# A helical minibinder against Cmr5

The starting design is a minibinder of 89 residues that lays its third and fourth helices against a largely helical face of the target, the type III-B CRISPR module-associated protein Cmr5 from Pontiella sp.

Target sequence: MMQNLEQKRAAHALEMCRRFKFETKNKSDVVKPMTTMVLDCGMLPSMAFALDNSDRAHEEVFKAFIDYRGSKLSVKDYLEHLAKADAATLRTVTAEFMAYVRYLRRFANMKGA

Starting design: SLEEVLEKVKKLKKDNDDDVVRIIISAMINFVKFLLDPSNNPGVSFSQLVKLIDSADLDDDVFDDLLDILMEIRDILLDNGDDDKFDNQ

Modelled complex:
């Protein structure tokens, strides 16, 4: 029995939100601006911003996504991987990020983050 | 297609009564009309549209609807090699 893609995204995001909610109250406030940053600037600059940010919360959102993609790479290594990928791959990964983080954002909001 | 996007954005305007939401949707309509016919005045850039939805404290359902439309526009621009239409720099 195969789950559809939306079920997979929702299930993974829910699990990550349960883990994150015990450790940081700001994850819901981070996810929304990251969504618009990726839309405006693209994945590569947004991931670079997350790596440079002292709050680590931005990096944790990308780590959740990278885990969803089935990768064990760090955020830094995944950024380098995407930087070497073709444009079609970057576009697909960007679309997958946007589709995934919608669930992460909504589940993070459920407890009044 | 941009024609399909324009119809989606027009329908979304009909479905929303909030003044701030309607202003943002109108800006999107104008931008799409510019992409369809460059003799039209675009009003705002793609990045300005993104900033509008980011700053507007929108309900999650409205935010997602507007994001979906901007993502479709972004994909069309990338397919056409129109990177210069994302920002004024």
């Amino acid at each position: 029995m195969m789950q559809n893609l939306e079920q997979k995204r929702a299930a993974h995001a829910l699990e990550m939100c349960r883990r994150f909610k015990f450790e940081t109250k700001n994850k819901s406030d981070v996810v929304k601006p990251m969504t618009t940053m990726v839309l405006d600037c693209g994945m590569l600059p947004s991931m670079a911003f997350a790596l440079d940010n002292s709050d680590r919360a931005h990096e944790e959102v990308f780590k959740a996504f990278i885990d969803y993609r089935g990768s064990k790479l760090s955020v830094k290594d995944y950024l380098e991987h995407l930087a070497k990928a073709d444009a079609a791959t970057l576009r697909t990964v960007t679309a997958e990020f946007m589709a995934y983080v919608r669930y992460l954002r909504r589940f993070a909001n459920m407890k009044g983050a | 297609s941009l024609e399909e996007v324009l119809e989606k954005v027009k329908k979304l305007k009909k479905d929303n009564d909030d003044d701030v939401v309607r202003i943002i949707i109108s800006a999107m309509i104008n931008f799409v009309k510019f992409l369809l016919d460059p003799s039209n005045n675009p009003g705002v850039s793609f990045s300005q549209l993104v900033k509008l939805i980011d700053s507007a404290d929108l309900d999650d359902d409205v935010f997602d609807d507007l994001l979906d439309i901007l993502m479709e526009i972004r994909d069309i621009l990338l397919d056409n090699g129109d990177d210069d239409k994302f920002d004024n720099q």

The binder's F46, V50, F63, L67, L70 and M71 cover a patch formed by the target's T35, T36, L39 and M98. Nearby, the binder's D61, D64, D68 and D79 form salt bridges with target arginines. Every structure and binding effect described here is computed, not measured.

Each step mutates the best design so far and is judged against it.

## Helices 3 and 4 on the target's face

What happens with D60R and M71H, both in helix 4? The pair is predicted to diminish binding sharply, and no reliable bound arrangement emerges. D60 hydrogen-bonded to the target's R106 and N109, and M71 rested against target M98. An arginine may be repelled by that basic surface, while histidine is a polar substitute for a greasy side chain.

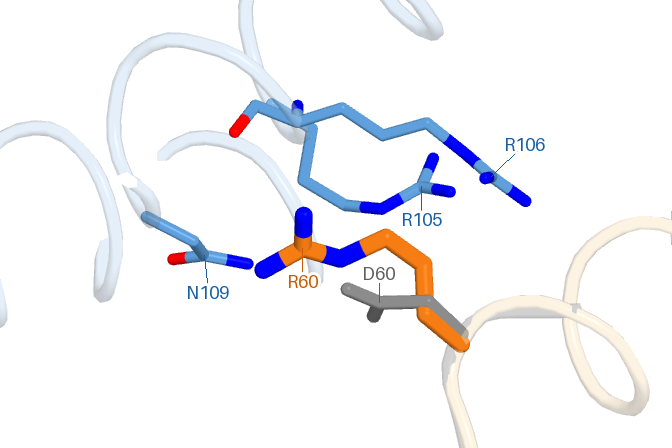
D60R near target R105, R106 and N109, with the variant laid onto the earlier pose; in the close-ups, old side chains are gray, new ones orange and target residues blue. Throughout, dashed lines are the polar contacts of just the one model drawn; some don't hold up in repeat predictions, and the text doesn't count them.

How about D54H in helix 3 with L67T in helix 4? This variant outperforms the start in silico, and both mutations are carried forward. H54 keeps the aspartate's hydrogen bond to target T36 and also leans on P33. T67 touches target L39 as well as T35, and binder F63 now reaches T35. A closer fit may explain the shared gain.

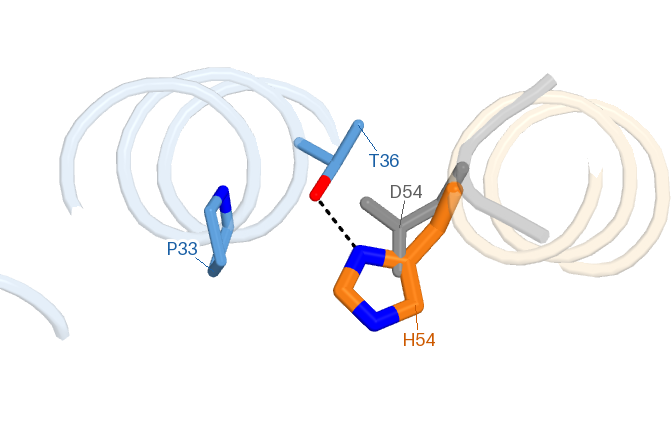
D54H beside target P33 and T36.

And L58F in a loop, with F63Y in helix 4? They are predicted to be harmful and are dropped. L58 only grazed target K32, and F58 makes no lasting contact. Y63 retains the ring's contacts with target K32, T35, T36 and R105 and adds a hydrogen bond to the K32 backbone, so the contacts leave the decline unexplained.

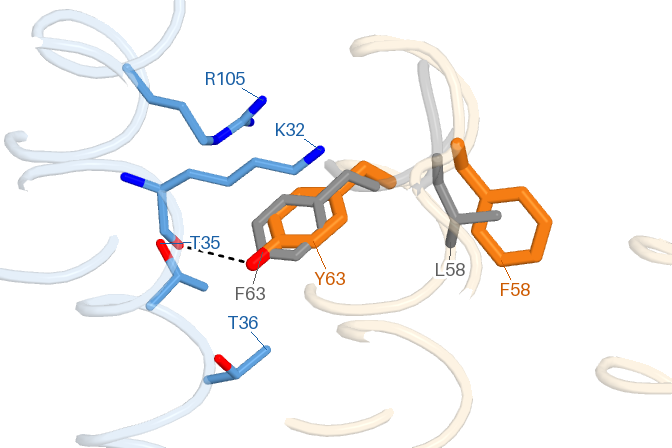
F63Y and L58F, with target K32, T35, T36 and R105.

What do D79E in helix 4 and D84R in helix 5 do? Together they are predicted to boost binding, and both stay. Position 79 actually trades its salt bridge with target R91 for a faint contact, and position 84 remains off the interface. Binder H54 gains a backbone hydrogen bond to target K32, but the cause of the improvement is unclear.

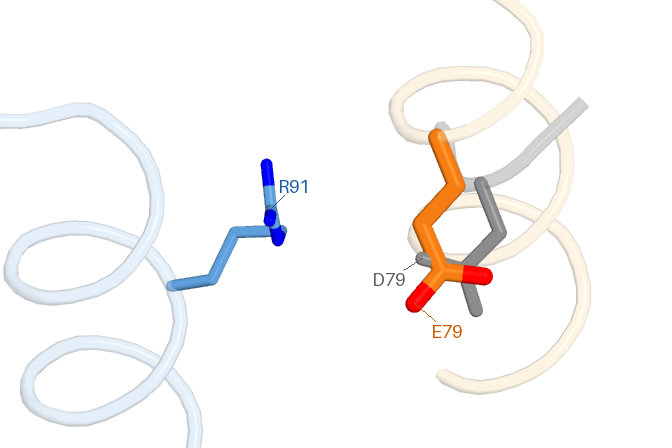
D79E beside target R91.

## Helix 4, target L39 and the target's arginines

What follows from the neighboring mutations L70Y and M71N? The variant underperforms badly in silico, with no dependable placement on the target. L70 lay against target L39, and M71 against L39, T94 and M98. Both replacements bring polar groups to a mostly oily patch, where shedding water is probably costly.

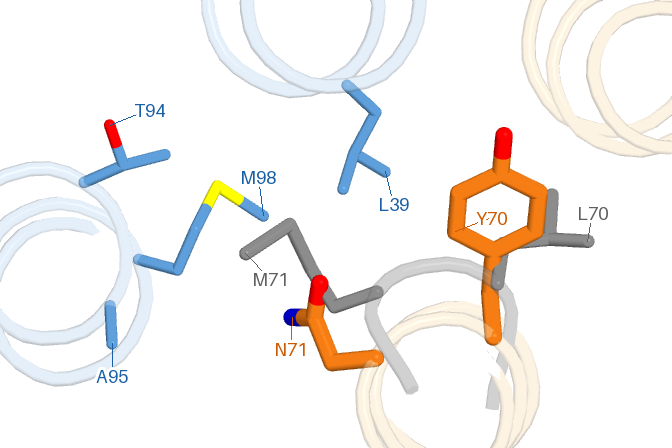
M71N and L70Y, with target L39, T94, A95 and M98.

How do D64A and T67H fare? They are predicted to be very harmful, and the binder's position becomes uncertain. D64 sat against target R102 and formed salt bridges with R105 and R106, which alanine cannot do. Histidine may also be too bulky where T67 met target L39.

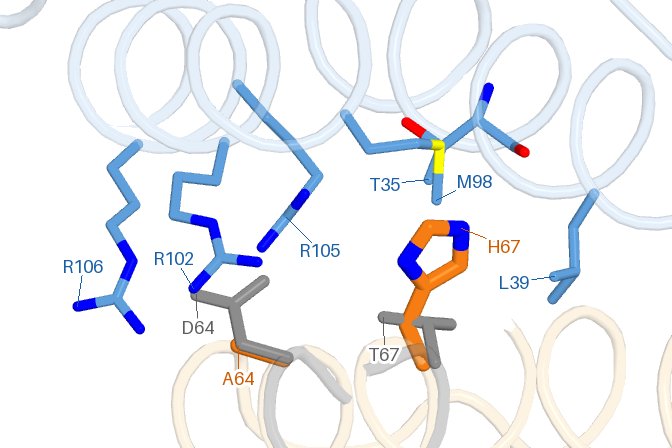
D64A and T67H, laid onto the earlier pose, with target T35, L39, M98, R102, R105 and R106.

What about D64G with the loop mutation D57E? Predicted binding falls steeply. Position 57 stays clear of the target, while G64 gives up the salt bridges and merely brushes target R105. Binder D60 also loses its hold on target R106. The missing carboxylate is a likely cause, and glycine may loosen the helix too.

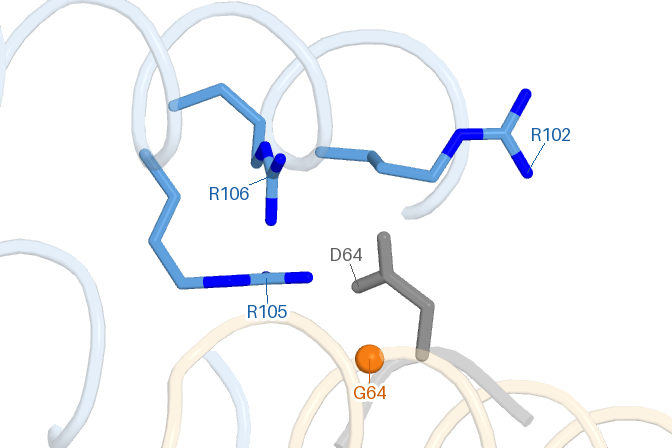
D64G facing target R102, R105 and R106.

Now take F63Y with D68L: what changes? This pair underperforms in silico. Y63 again bonds to the target's K32 backbone, but L68 can only lie against target R102 where D68 paired with its charge. Binder H54 and R74 also lose hydrogen bonds. Giving up a salt bridge plausibly contributes.

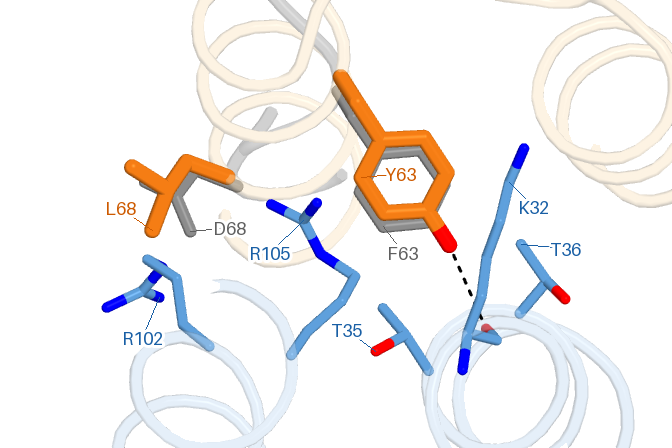
F63Y and D68L, with target K32, T35, T36, R102 and R105.

## The central patch and its rim

Where do H54N and M71L lead? They are predicted to be harmless but no improvement, so neither is adopted here. N54 still hydrogen-bonds to target T36 but loses P33 and K32. L71 keeps target L39 and M98 and exchanges T94 for A95, while binder F46 and V50 slip off L39. The effects could be small, or could cancel.

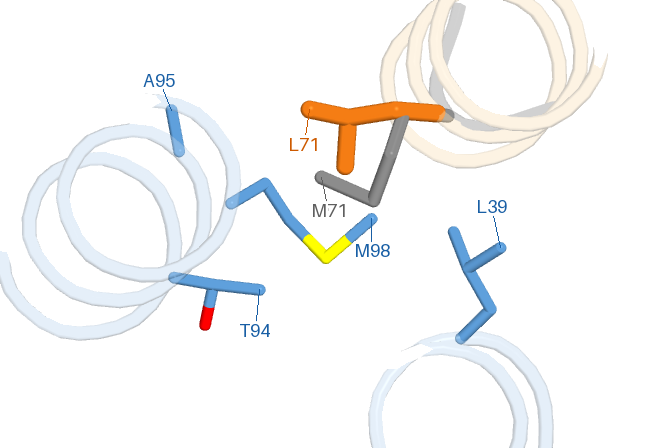
M71L among target L39, T94, A95 and M98.

What of S55D in helix 3 and D75T in helix 4? They are predicted to be helpful and join the best design so far. Neither new residue holds a lasting contact, and D75 had only skimmed target R91. Binder E79 settles against R91, and the backbone hydrogen bond to target K32 passes from H54 to L58. Any benefit seems indirect.

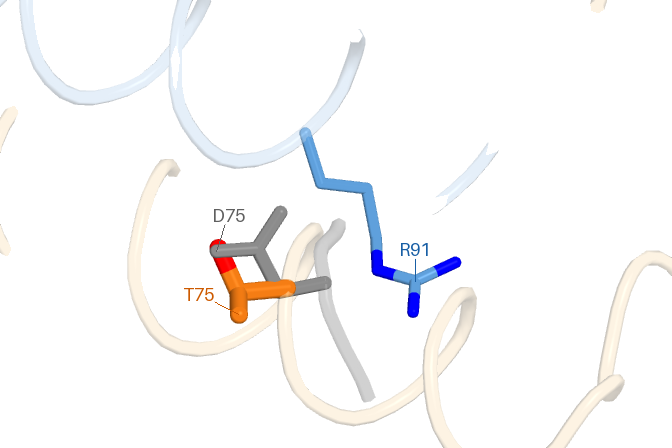
D75T near target R91.

What is the effect of V50E in helix 3 with L70F in helix 4? The combination is predicted to diminish binding greatly, leaving no trustworthy pose. Both original residues touched target L39, and V50 also met T36. Glutamate would put a charge on that patch, close to the target's acidic D40, and phenylalanine may crowd L39.

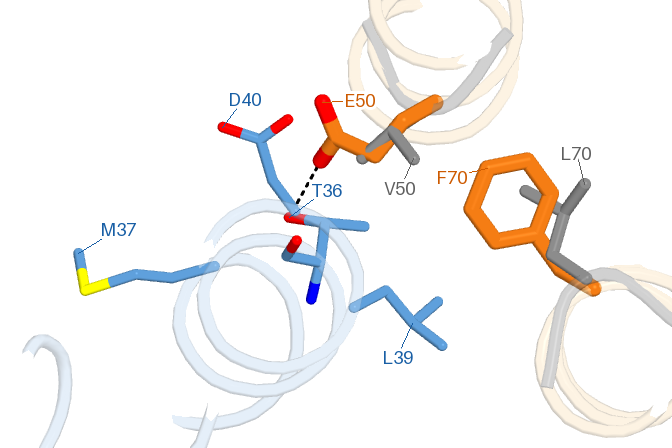
V50E and L70F, with target T36, M37, L39 and D40.

How does F63Y do alongside L78F, farther along helix 4? The variant underperforms by a wide margin in silico. Y63 makes its familiar contacts, but F78 leaves target R91, where L78 rested, and just grazes A87. Binder E79 gains a salt bridge to R91, while L58 loses its bond to target K32. Tyrosine's extra hydrogen bond has brought no net gain in any pairing so far.

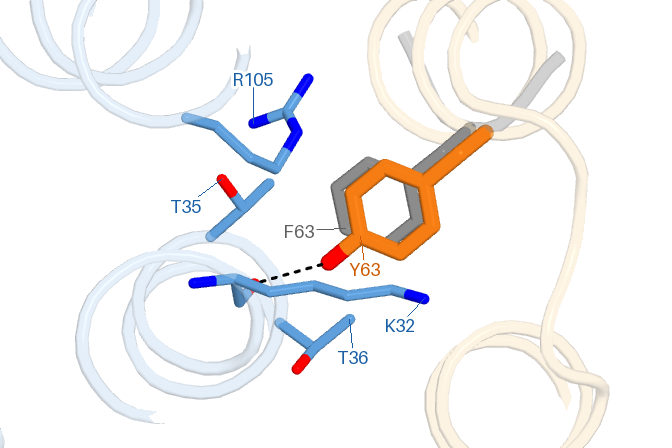
F63Y with target K32, T35, T36 and R105.

Suppose F63N comes with N88R, near the binder's end? A large loss of binding is predicted. The phenylalanine spanned target K32, T35, T36 and R105, whereas asparagine hardly reaches R105, and binder D64 loses its salt bridge there. Position 88 gives up only a glancing contact with target C41, so the missing ring is the likelier cause.

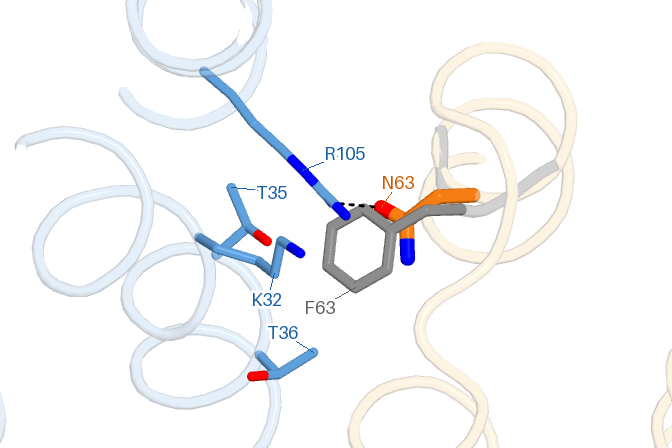
F63N with target K32, T35, T36 and R105.

What about V50I together with L78F? They are predicted to be harmful. I50 adds target D40 to the valine's contacts with T36 and L39. F78 stays on target R91 this time, though binder E79 comes away from it. Extra bulk may fit poorly at either site.

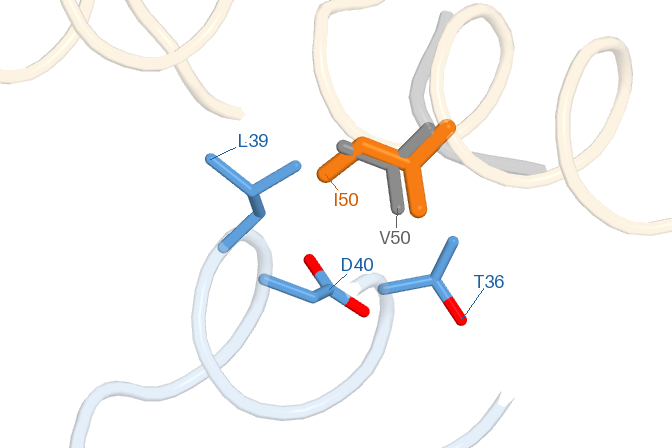
V50I beside target T36, L39 and D40.

## The binder's side chains over T36 and M98

How does M71L behave with V62A, also in helix 4? This version outperforms the best design so far in silico and replaces it. Position 62 is off the interface before and after. L71 keeps target L39, A95 and M98 and lets go of T94. Leucine preserves the oily contact with less flexibility, and alanine favors helices, but neither can be credited alone.

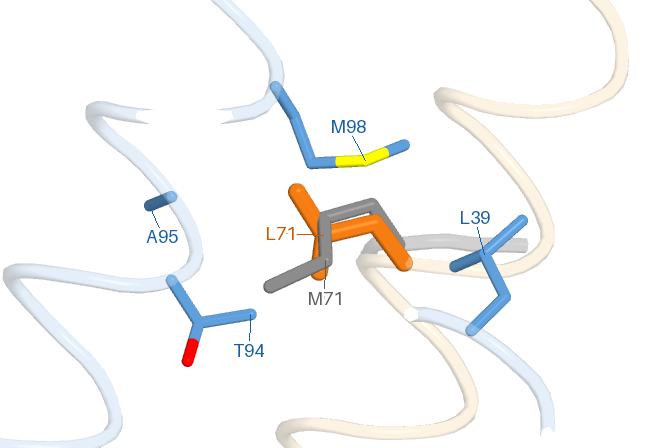
M71L with target L39, T94, A95 and M98.

What comes of V50F and L71H? The pair is predicted to be severely harmful. F50 extends from target T36 to L39 and D40, and H71 touches the same residues as leucine. However, binder H54 stops resting on T36, T67 leaves T35, and D60 loses a salt bridge with target K32. The large ring may displace its neighbors, and histidine may suit the oily patch poorly.

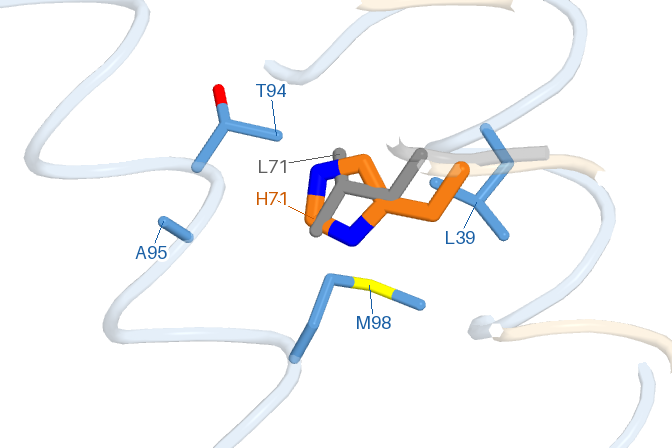
L71H among target L39, T94, A95 and M98.

And F63M with E79Q, at opposite ends of helix 4? They are predicted to diminish binding heavily. Q79 rests on target R91 much as glutamate did. M63, though, abandons target K32, T35 and T36 for R105, and binder D60 loses its salt bridge to K32. A flexible chain apparently cannot stand in for the flat ring.

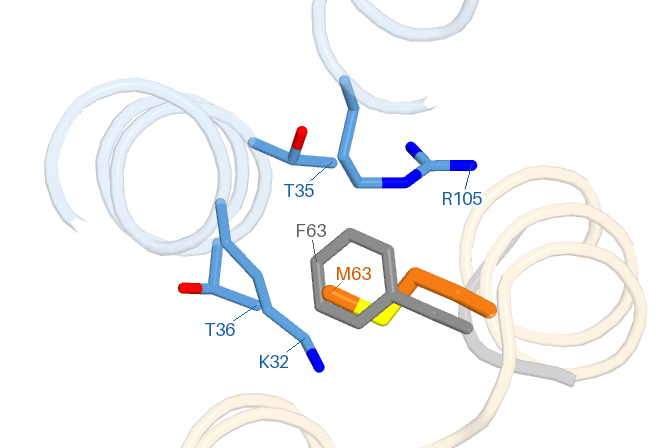
F63M with target K32, T35, T36 and R105.

## What the target asks of a binder

The best design overall carries D54H, S55D, V62A, L67T, M71L, D75T, D79E and D84R. It far outperforms the start in silico, and its interface is predicted with confidence.

Final design: SLEEVLEKVKKLKKDNDDDVVRIIISAMINFVKFLLDPSNNPGVSFSQLVKLIHDADLDDDAFDDLTDILLEIRTILLENGDDRKFDNQ

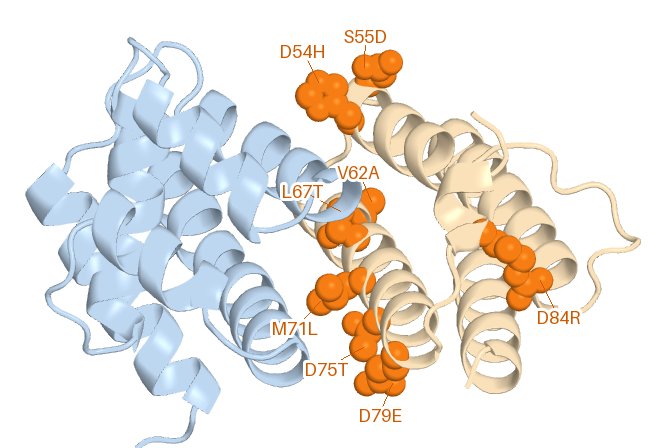
The final complex, with the target pale blue, the binder pale orange and side chains that differ from the start as orange spheres.

Because mutations came in pairs, preferences at single positions are inferences. The predictions favor a compact, largely nonpolar center on the binder: valine at 50 against target T36, threonine at 67 over T35 and L39, leucine at 70 on L39, and leucine or methionine at 71 against L39 and M98. They favor phenylalanine at 63 across target K32, T35 and T36, with histidine at 54 beside P33 and T36.

Around that center, they favor aspartates at binder positions 60, 64 and 68 facing target R102, R105 and R106, and leucine at 78 against R91. Binder S47, D61 and R74, never varied, add polar links to target D40, R106 and the L39 backbone.

The predictions argue against extra bulk at 50, 70 or 78, polar residues at 71, replacing F63, and removing or reversing the negative charge opposite the target's arginine cluster.